# Recognition of the UPF0237 protein N3C_1854 by an antibody Fv

The strands of the UPF0237 protein N3C_1854 pose a mixed chemical problem. Nonpolar side chains, which gain from being covered, lie among hydroxyls, amides and charges, which are costly to strip of water without a new partner. An antibody must accommodate both kinds, along with the neighboring helices and loops.

Target sequence: MRAVITVIGKDKKGIIASVSSELSNCNINILDISQTILQEYFTMIMLVDLKEMNVNFDELIARLEAKGKELEVSIKAQHEDIFNSMHEI

Starting Fv: VH: EVQLVQSGAEVKKPGASVKVSCKASGYNLNIFLMHWVRQAPGQGLEWIGGILPVFGLTKYRQKFQGRVTMTADTSTSTVYMELSSLRSEDTAVYYCARIGLFPGIVLEGLDRQVWGQGTLVTVSS VL: DVQVTQSPSSLSASVGDRVTITCRSSQSVRDSNGNNDLSWYLHKPGKAPQLLIYEVSNRASGVPDRFSGSGSGTDFTLTISSLQPEDFATYYCMQDYEGALTFGQGTKVEIK

Backbone model:
Amino acid sequence: MRAVITVIGKDKKGIIASVSSELSNCNINILDISQTILQEYFTMIMLVDLKEMNVNFDELIARLEAKGKELEVSIKAQHEDIFNSMHEI
Amino acid sequence: EVQLVQSGAEVKKPGASVKVSCKASGYNLNIFLMHWVRQAPGQGLEWIGGILPVFGLTKYRQKFQGRVTMTADTSTSTVYMELSSLRSEDTAVYYCARIGLFPGIVLEGLDRQVWGQGTLVTVSS
Amino acid sequence: DVQVTQSPSSLSASVGDRVTITCRSSQSVRDSNGNNDLSWYLHKPGKAPQLLIYEVSNRASGVPDRFSGSGSGTDFTLTISSLQPEDFATYYCMQDYEGALTFGQGTKVEIK
Repeated sequence: MRAVITVIGKDKKGIIASVSSELSNCNINILDISQTILQEYFTMIMLVDLKEMNVNFDELIARLEAKGKELEVSIKAQHEDIFNSMHEI
Repeated sequence: EVQLVQSGAEVKKPGASVKVSCKASGYNLNIFLMHWVRQAPGQGLEWIGGILPVFGLTKYRQKFQGRVTMTADTSTSTVYMELSSLRSEDTAVYYCARIGLFPGIVLEGLDRQVWGQGTLVTVSS
Repeated sequence: DVQVTQSPSSLSASVGDRVTITCRSSQSVRDSNGNNDLSWYLHKPGKAPQLLIYEVSNRASGVPDRFSGSGSGTDFTLTISSLQPEDFATYYCMQDYEGALTFGQGTKVEIK
């Protein structure tokens, strides 16, 4: 059971560290990260493993939204099921 | 400059498969969702599906499930769409398009959408 | 699956006319993250589709003020307040629901 975490906003120090720390506090393993700068915007996409997550998905969304407000970035989480359920045919 | 360049026109018989390529240049393919859209003669735009190249995640319109496969080769900056069990109603111009960064997210004022030139696929006996 | 129905399928108009195109979705445009992803596109033969309106009512960068979008729930409207020669084209509404795109059937705006 996995999710995709998307982070976007004005580039500033500490975004990766703060988001990663919050995921660690939720006992979430990060499987892959891709980060780039798009026209001065920090953009980062993470594939994460929710198998041992210590909160429910709604609480994860709430924590990431709170972290996003603190960092002045948008953080969204989407369940892998919006993607992978289409591969099993 | 951001460009999407598609492979050339194809003629196929019913029951065959077609694989259309879409080569991106001028941006990082990995983190942008790449969509495939077609337009049959005299018809409107129809979404087929999309791929997030960095993780190989795909989403297909239910109508195409079982017949479409989308893949990405990030080393060559190319996305592929393969449609199998072709029928005459699959005759269309097929477009690849970068419409947004991630499903459900549109970046206000950051980027213009980018569309490929289109690939005509003709299915005839 | 989301279905999006657009009306009318075509219309004839003159330069300076007010044009209204409607779009109805089978499902609310608000997704699980709270996004309202209904967009309007302009499409001319031989050119790529052009984004006009995103998130129901926001004009895309560089789009003239004569284009406006409105609506809520499942019913949405694109308005062109004073039609210009370059506005004769086919218009599509499009709903993006959690990465699944659904286009309306299109509305062709022709010179009267």

The structures here are modeled, and every effect on binding is a prediction drawn from them, not a measurement. Numbering is sequential along each chain and follows no antibody scheme. Antibody residues are marked heavy or light, and all others belong to the target.

In the starting model, CDR-H1 lies against Thr36, Leu38, Thr43 and Ile45. CDR-H2 extends from Ile45 and Leu47 to Phe83 and Met86, while CDR-H3 spans the surface from Gln39 to Gln78. Each variant is compared with the parent sequence, meaning the best design up to that point.

## Heavy L110F

With heavy L110F in place, predicted binding stays level. The CDR-H3 leucine rests against Tyr41, whereas phenylalanine meets Leu38 and Gln39. One patch of contact appears to be traded for another of similar worth, and leucine is kept.

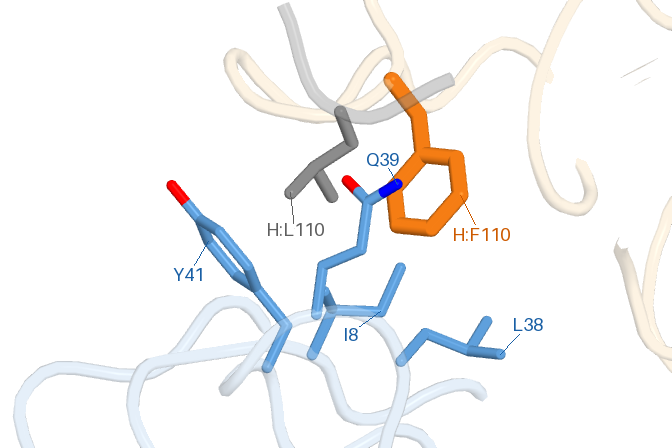
Heavy L110F is shown with the old side chain in gray, the new one in orange, and target Ile8, Leu38, Gln39 and Tyr41 in blue. The close-ups each come from a single predicted structure, whose polar contacts are dashed; a bond that most other predictions lack is treated as absent in the text.

## Heavy P103Y

Were the antibody to take on heavy P103Y, the expected result would be no change in binding. This CDR-H3 proline touches Phe83 and hydrogen-bonds through its backbone to Gln78. Tyrosine leaves Phe83 and lies along Gln78, bonding to its backbone and side chain. The pose shifts, and light Glu98 also reaches Gln78. The added polar contacts bring no evident net benefit, so proline stays.

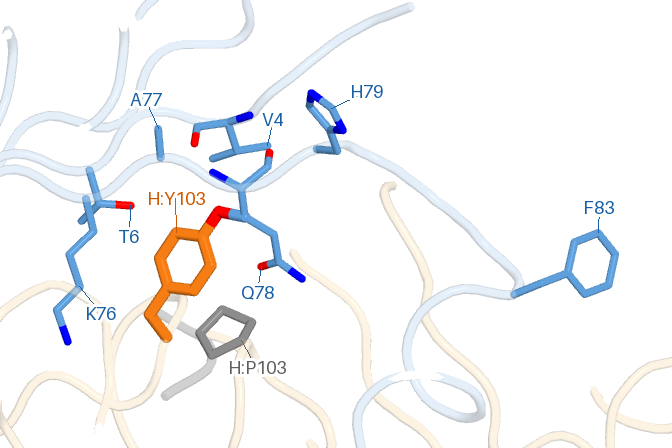
Heavy P103Y is shown among target residues including Lys76, Gln78 and Phe83.

## Light N35V

Set against the parent sequence, light N35V is computed to be about equivalent. The CDR-L1 asparagine only grazes Lys76, and valine makes no lasting contact. There seems to be little at stake here, and the mutation is not adopted.

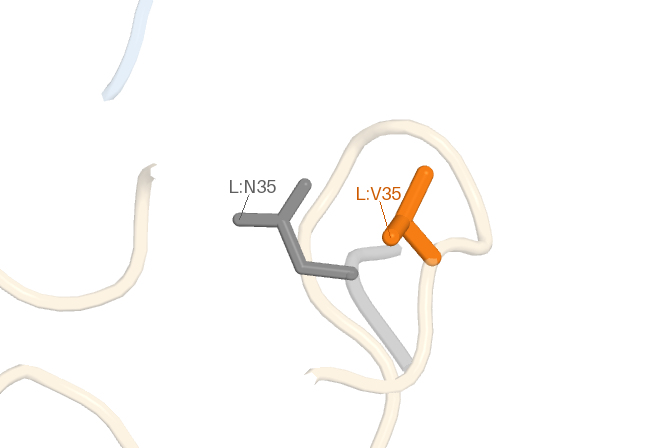
Light N35V is shown with the parent overlaid on the new pose and no target residue near enough to draw.

## Heavy G56N

The heavy G56N variant's predicted binding parallels that of the parent sequence. In CDR-H2, asparagine settles against His87, which glycine only brushes. Heavy Gln65 gains a hydrogen bond to Asn84 and heavy Leu101 reaches Leu38, but heavy Phe55 loses Val4. These changes may offset one another, and glycine remains.

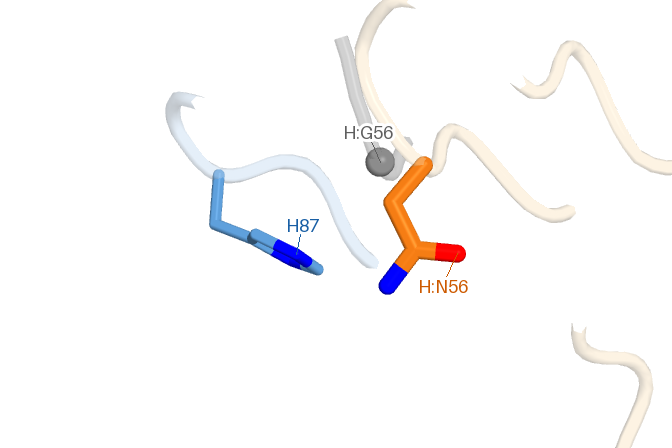
Heavy G56N is shown beside target His87.

## Heavy K59Y

The modeled effect of heavy K59Y on binding, judged against the parent sequence, is neutral. The CDR-H2 lysine hydrogen-bonds to the backbone of Ile82 and lies against Met86, while tyrosine contacts Phe83 instead. Aromatic packing plausibly compensates for what is lost, without surpassing it. Lysine is retained.

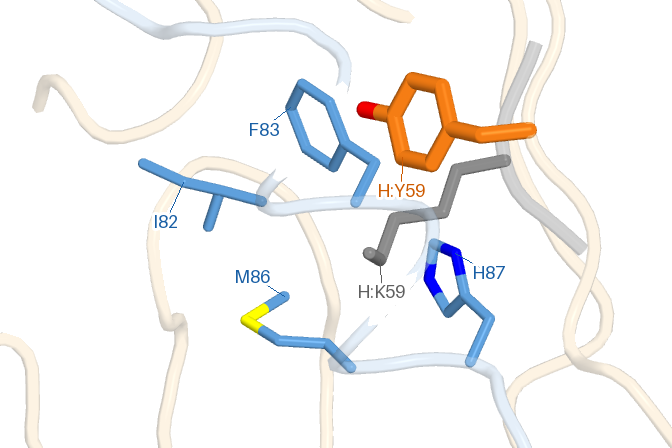
Heavy K59Y is shown with target Ile82, Phe83, Met86 and His87.

## Heavy L110T

Relative to the parent sequence, heavy L110T seems to leave modeled complex formation unaffected. The smaller, more polar threonine gives up leucine's contact with Tyr41 and finds no stable replacement. That contact apparently contributes little in this parent, which goes forward unchanged.

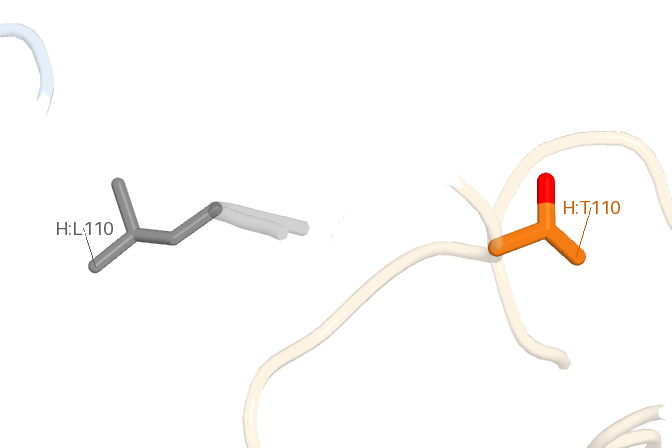
Heavy L110T is shown with the parent overlaid on the new pose and no target residue within drawing range.

## Heavy F55I

With heavy F55I in place, predicted binding falls sharply. The CDR-H2 phenylalanine covers Val4, Asp32, Ile45, Met46 and Leu47, a patch spread across neighboring strands. The isoleucine variant cannot be placed reliably on the target, so its contacts are unknown. A short, branched side chain probably cannot stand in for a broad, flat ring here, and phenylalanine stays.

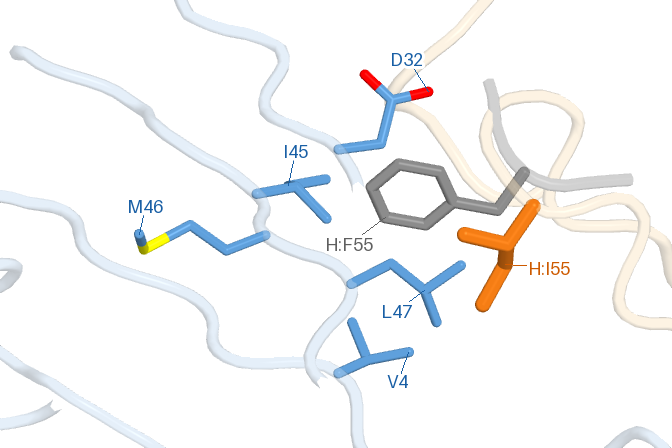
Heavy F55I is laid onto the parent's pose beside target Val4, Asp32, Ile45, Met46 and Leu47.

## Heavy L57V

Were the antibody to adopt heavy L57V, the predicted result would be weaker binding. Leucine in this CDR-H2 position packs against Phe83, whereas valine merely skims Glu80. The pose shifts, and heavy Lys59 loses its hydrogen bond to the Ile82 backbone. Valine is likely too short to hold this edge of the site, so leucine is kept.

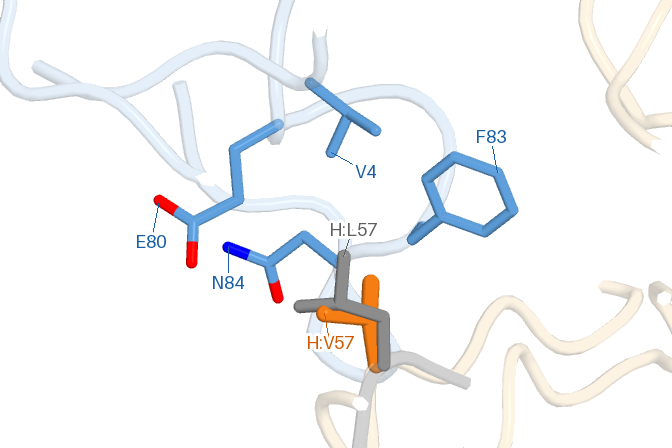
Heavy L57V is shown with target Val4, Glu80, Phe83 and Asn84.

## Light G99L

Compared with the parent sequence, light G99L is computed to bind better. The CDR-L3 glycine has no persistent contact, but leucine reaches Ile82 and Phe83, where a target helix gives way to a loop. Burial of these nonpolar side chains is the likely source of the gain. The mutation is carried forward into the parent sequence.

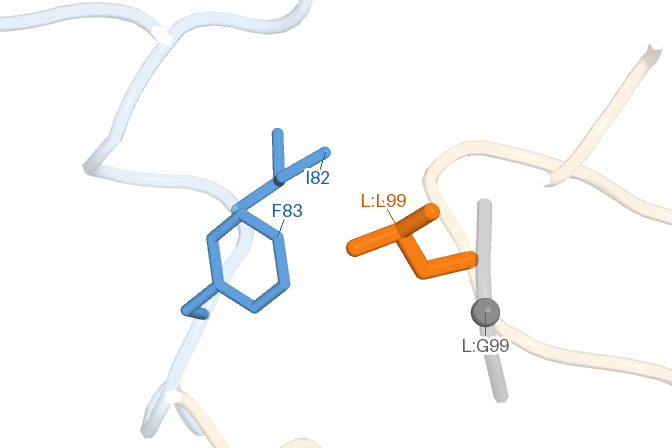
Light G99L is shown with target Ile82 and Phe83.

## Light N33D

The light N33D variant's expected binding roughly matches that of the new parent sequence. The CDR-L1 asparagine leans on Lys76 and hydrogen-bonds to the backbone of Ala77. Aspartate forms a salt bridge with Lys76 but also sits near the negative charge of Glu65. Repulsion and the lost hydrogen bond may cancel the attraction, and asparagine remains.

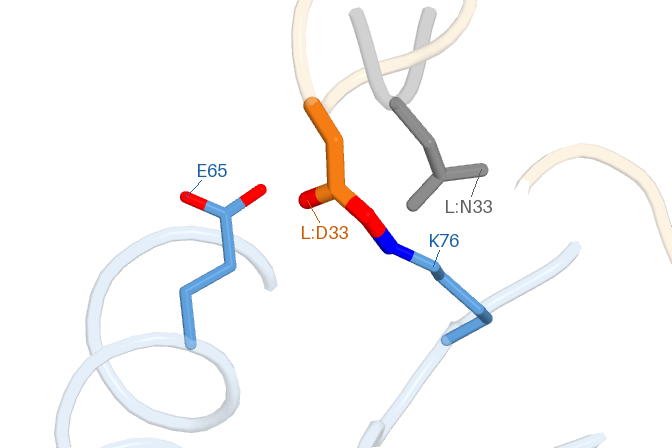
Light N33D is shown near target Glu65 and Lys76, with the parent overlaid on the new pose.

## Heavy L110V

The predicted effect of heavy L110V on binding, judged against the parent sequence, is neutral. In the current parent, leucine touches Leu38, Gln39 and Tyr41. Valine lets go of Gln39 and keeps the others at no apparent cost, but offers no reason to replace leucine.

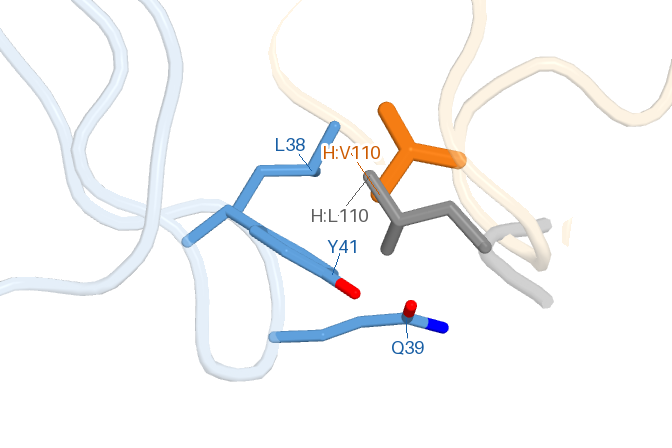
Heavy L110V is shown with target Leu38, Gln39 and Tyr41.

## Heavy V54L

Relative to the parent sequence, heavy V54L is predicted to strongly disfavor complex formation. The CDR-H2 valine makes only glancing contact with Ser34 and Ile45. Leucine packs against them, and the backbone of heavy Gly104 gains a hydrogen bond to Lys76. These contacts do not explain the loss, although the longer side chain may strain the loop beside heavy Phe55. Valine is retained.

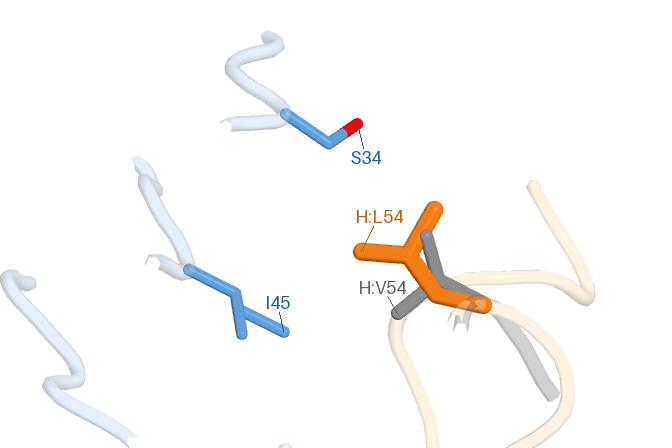
Heavy V54L is shown with target Ser34 and Ile45.

## Heavy L110Q

With heavy L110Q in place, computed binding falls. Glutamine holds none of leucine's contacts with Leu38, Gln39 and Tyr41. Lost packing may contribute, but threonine also loses contact and carries no penalty in the earlier parent, so this explanation is incomplete. The mutation is set aside.

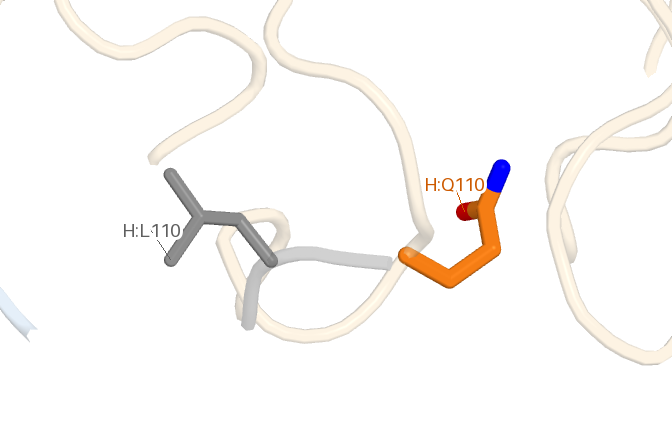
Heavy L110Q is shown with the parent overlaid on the new pose and no target residue close enough to include.

## Heavy G104P

Introducing heavy G104P would be expected to weaken binding. The CDR-H3 glycine scarcely reaches Lys76, while proline presses on Thr6 and Lys76. The pose shifts, however: heavy Phe102 loses Thr6, and heavy Leu107 moves from Ile8 to Leu38. Proline restricts the backbone and may deny the loop a shape that glycine allows. Glycine stays.

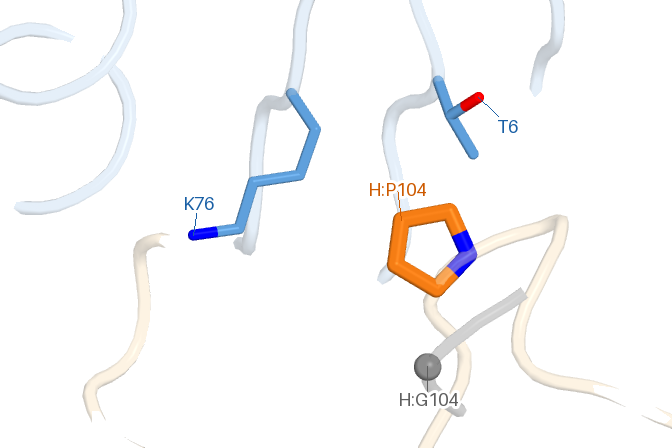
Heavy G104P is shown near target Thr6 and Lys76, with the parent overlaid on the new pose.

## Heavy F55H

With the parent sequence as reference, heavy F55H comes out worse in predicted binding. Histidine keeps the contact with Leu47, hydrogen-bonds to Asp32, reaches Ile89 and pairs backbone to backbone with His87, but no longer covers Ile45 and Met46. Elsewhere, heavy Leu57 gains Met86 and heavy Thr58 bonds to Ser85, while heavy Leu107 loses Ile8.

The new polar bonds apparently do not repay the lost nonpolar packing. Together with the isoleucine variant, this suggests that the position needs both a flat ring and a hydrophobic face. Phenylalanine is kept.

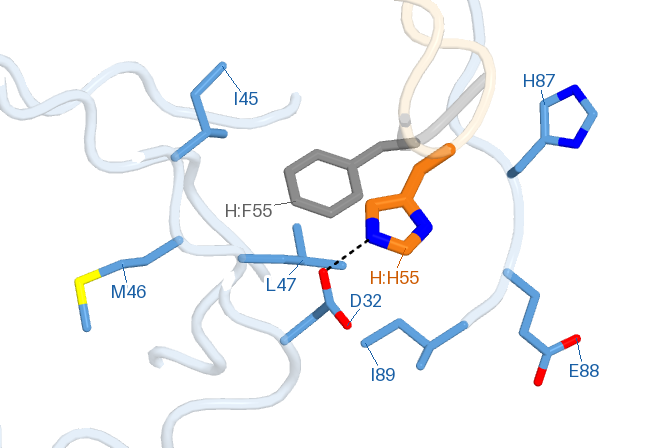
Heavy F55H is shown among target residues including Asp32, Ile45, Leu47, His87 and Ile89.

## Heavy L110M

The heavy L110M variant underperforms the parent sequence in modeled binding. Methionine retains Leu38 and Tyr41 but loses Gln39. Heavy Leu57 gains Met86, and the backbone of heavy Glu108 bonds to Tyr41. Valine keeps the same partners as methionine without penalty, so the contacts do not account for the decline. Leucine remains.

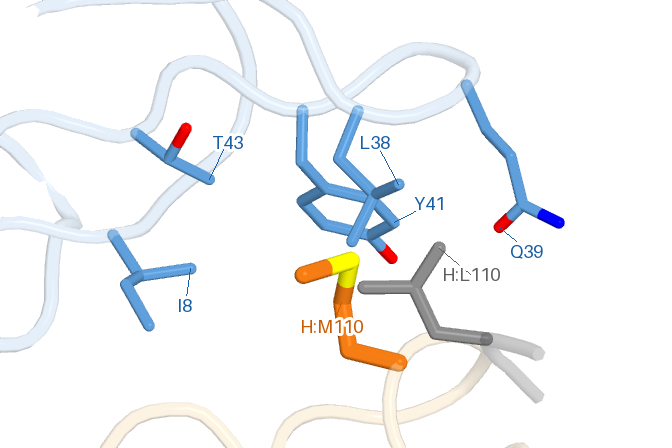
Heavy L110M is shown with target Ile8, Leu38, Gln39, Tyr41 and Thr43.

## Heavy G100F

The predicted effect of heavy G100F on binding, judged against the parent sequence, is an improvement. Where the CDR-H3 glycine has no stable partner, phenylalanine lies against Ile8 and Leu38. Heavy Tyr27 also reaches Leu38, heavy Ile105 moves from Ile8 to Val73, and the backbone of heavy Glu108 bonds to Tyr41. The ring probably fills unused space over a nonpolar part of the strands. The mutation joins light G99L in the parent sequence.

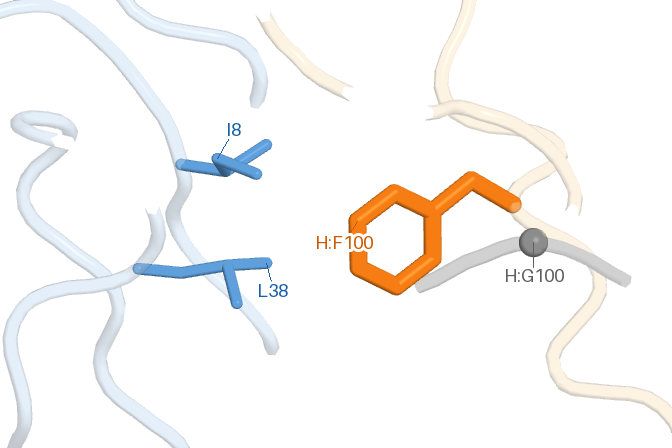
Heavy G100F is shown with target Ile8 and Leu38.

## Heavy D111H

Relative to the parent sequence, heavy D111H seems to greatly disfavor modeled complex formation. The CDR-H3 aspartate sits against Gln39 and hydrogen-bonds to it through backbone and side chain, whereas histidine maintains no contact. Heavy Tyr27 and heavy Phe100 lose Leu38, and heavy Lys59 loses its packing against Ile82, although heavy Ile105 regains Ile8. The spread of these losses suggests that aspartate anchors the loop and supports packing elsewhere. It is retained.

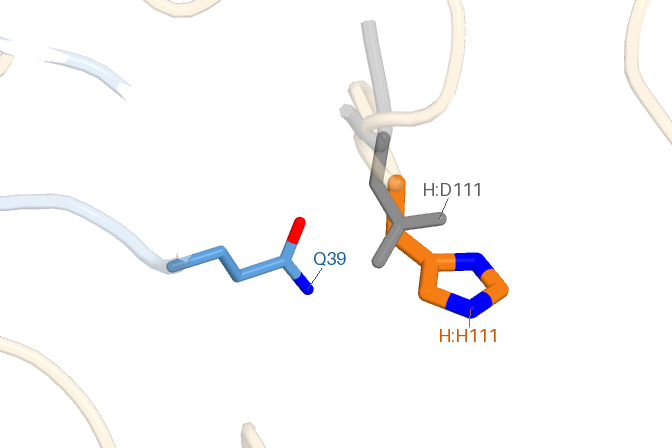
Heavy D111H is shown beside target Gln39.

## Light G99L/heavy G100F

The best design overall is light G99L/heavy G100F. It is predicted to bind far better than the starting Fv, and its interface is modeled with moderate confidence.

Final Fv: VH: EVQLVQSGAEVKKPGASVKVSCKASGYNLNIFLMHWVRQAPGQGLEWIGGILPVFGLTKYRQKFQGRVTMTADTSTSTVYMELSSLRSEDTAVYYCARIFLFPGIVLEGLDRQVWGQGTLVTVSS VL: DVQVTQSPSSLSASVGDRVTITCRSSQSVRDSNGNNDLSWYLHKPGKAPQLLIYEVSNRASGVPDRFSGSGSGTDFTLTISSLQPEDFATYYCMQDYELALTFGQGTKVEIK

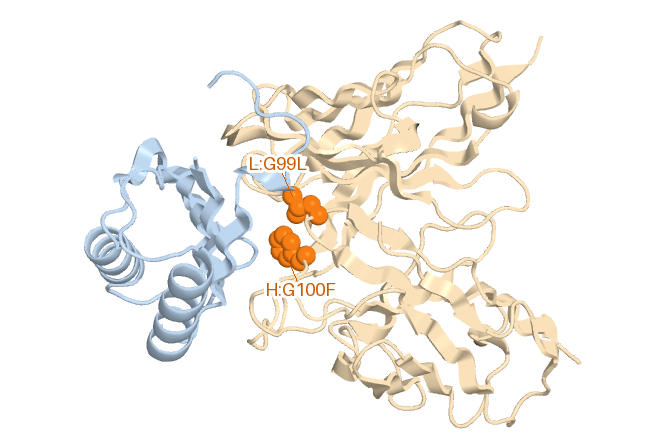
The whole final complex is shown with the target in pale blue, the antibody in pale orange, and the side chains of light Leu99 and heavy Phe100 as orange spheres.

## What the target asks of a binder

The predictions favor nonpolar cover for the target's nonpolar patches. Heavy Phe55 supplies a hydrophobic ring over Ile45, Met46 and Leu47, and heavy Phe100 supplies another over Ile8 and Leu38. Heavy Leu57 and light Leu99 provide aliphatic side chains long enough to reach Phe83. Both predicted gains come from replacing a glycine that lacks a steady contact with a hydrophobic residue that reaches such a patch.

Around this packing, the predictions favor aspartate at heavy 111 to bond with Gln39, compact valine at heavy 54, and glycine over proline at heavy 104. Heavy 56, 59 and 103 and light 33 and 35 each tolerate the one alternative examined. Heavy 110 accepts phenylalanine, threonine or valine without gain in the parents tested, but fares worse with glutamine or methionine.

The changes to avoid are those that remove the ring at heavy 55 or make it polar, shorten heavy 57, enlarge heavy 54, stiffen heavy 104, or break the hydrogen bonds to Gln39. Added contacts alone are a poor guide, since several variants gain them while their predicted binding stays level or falls.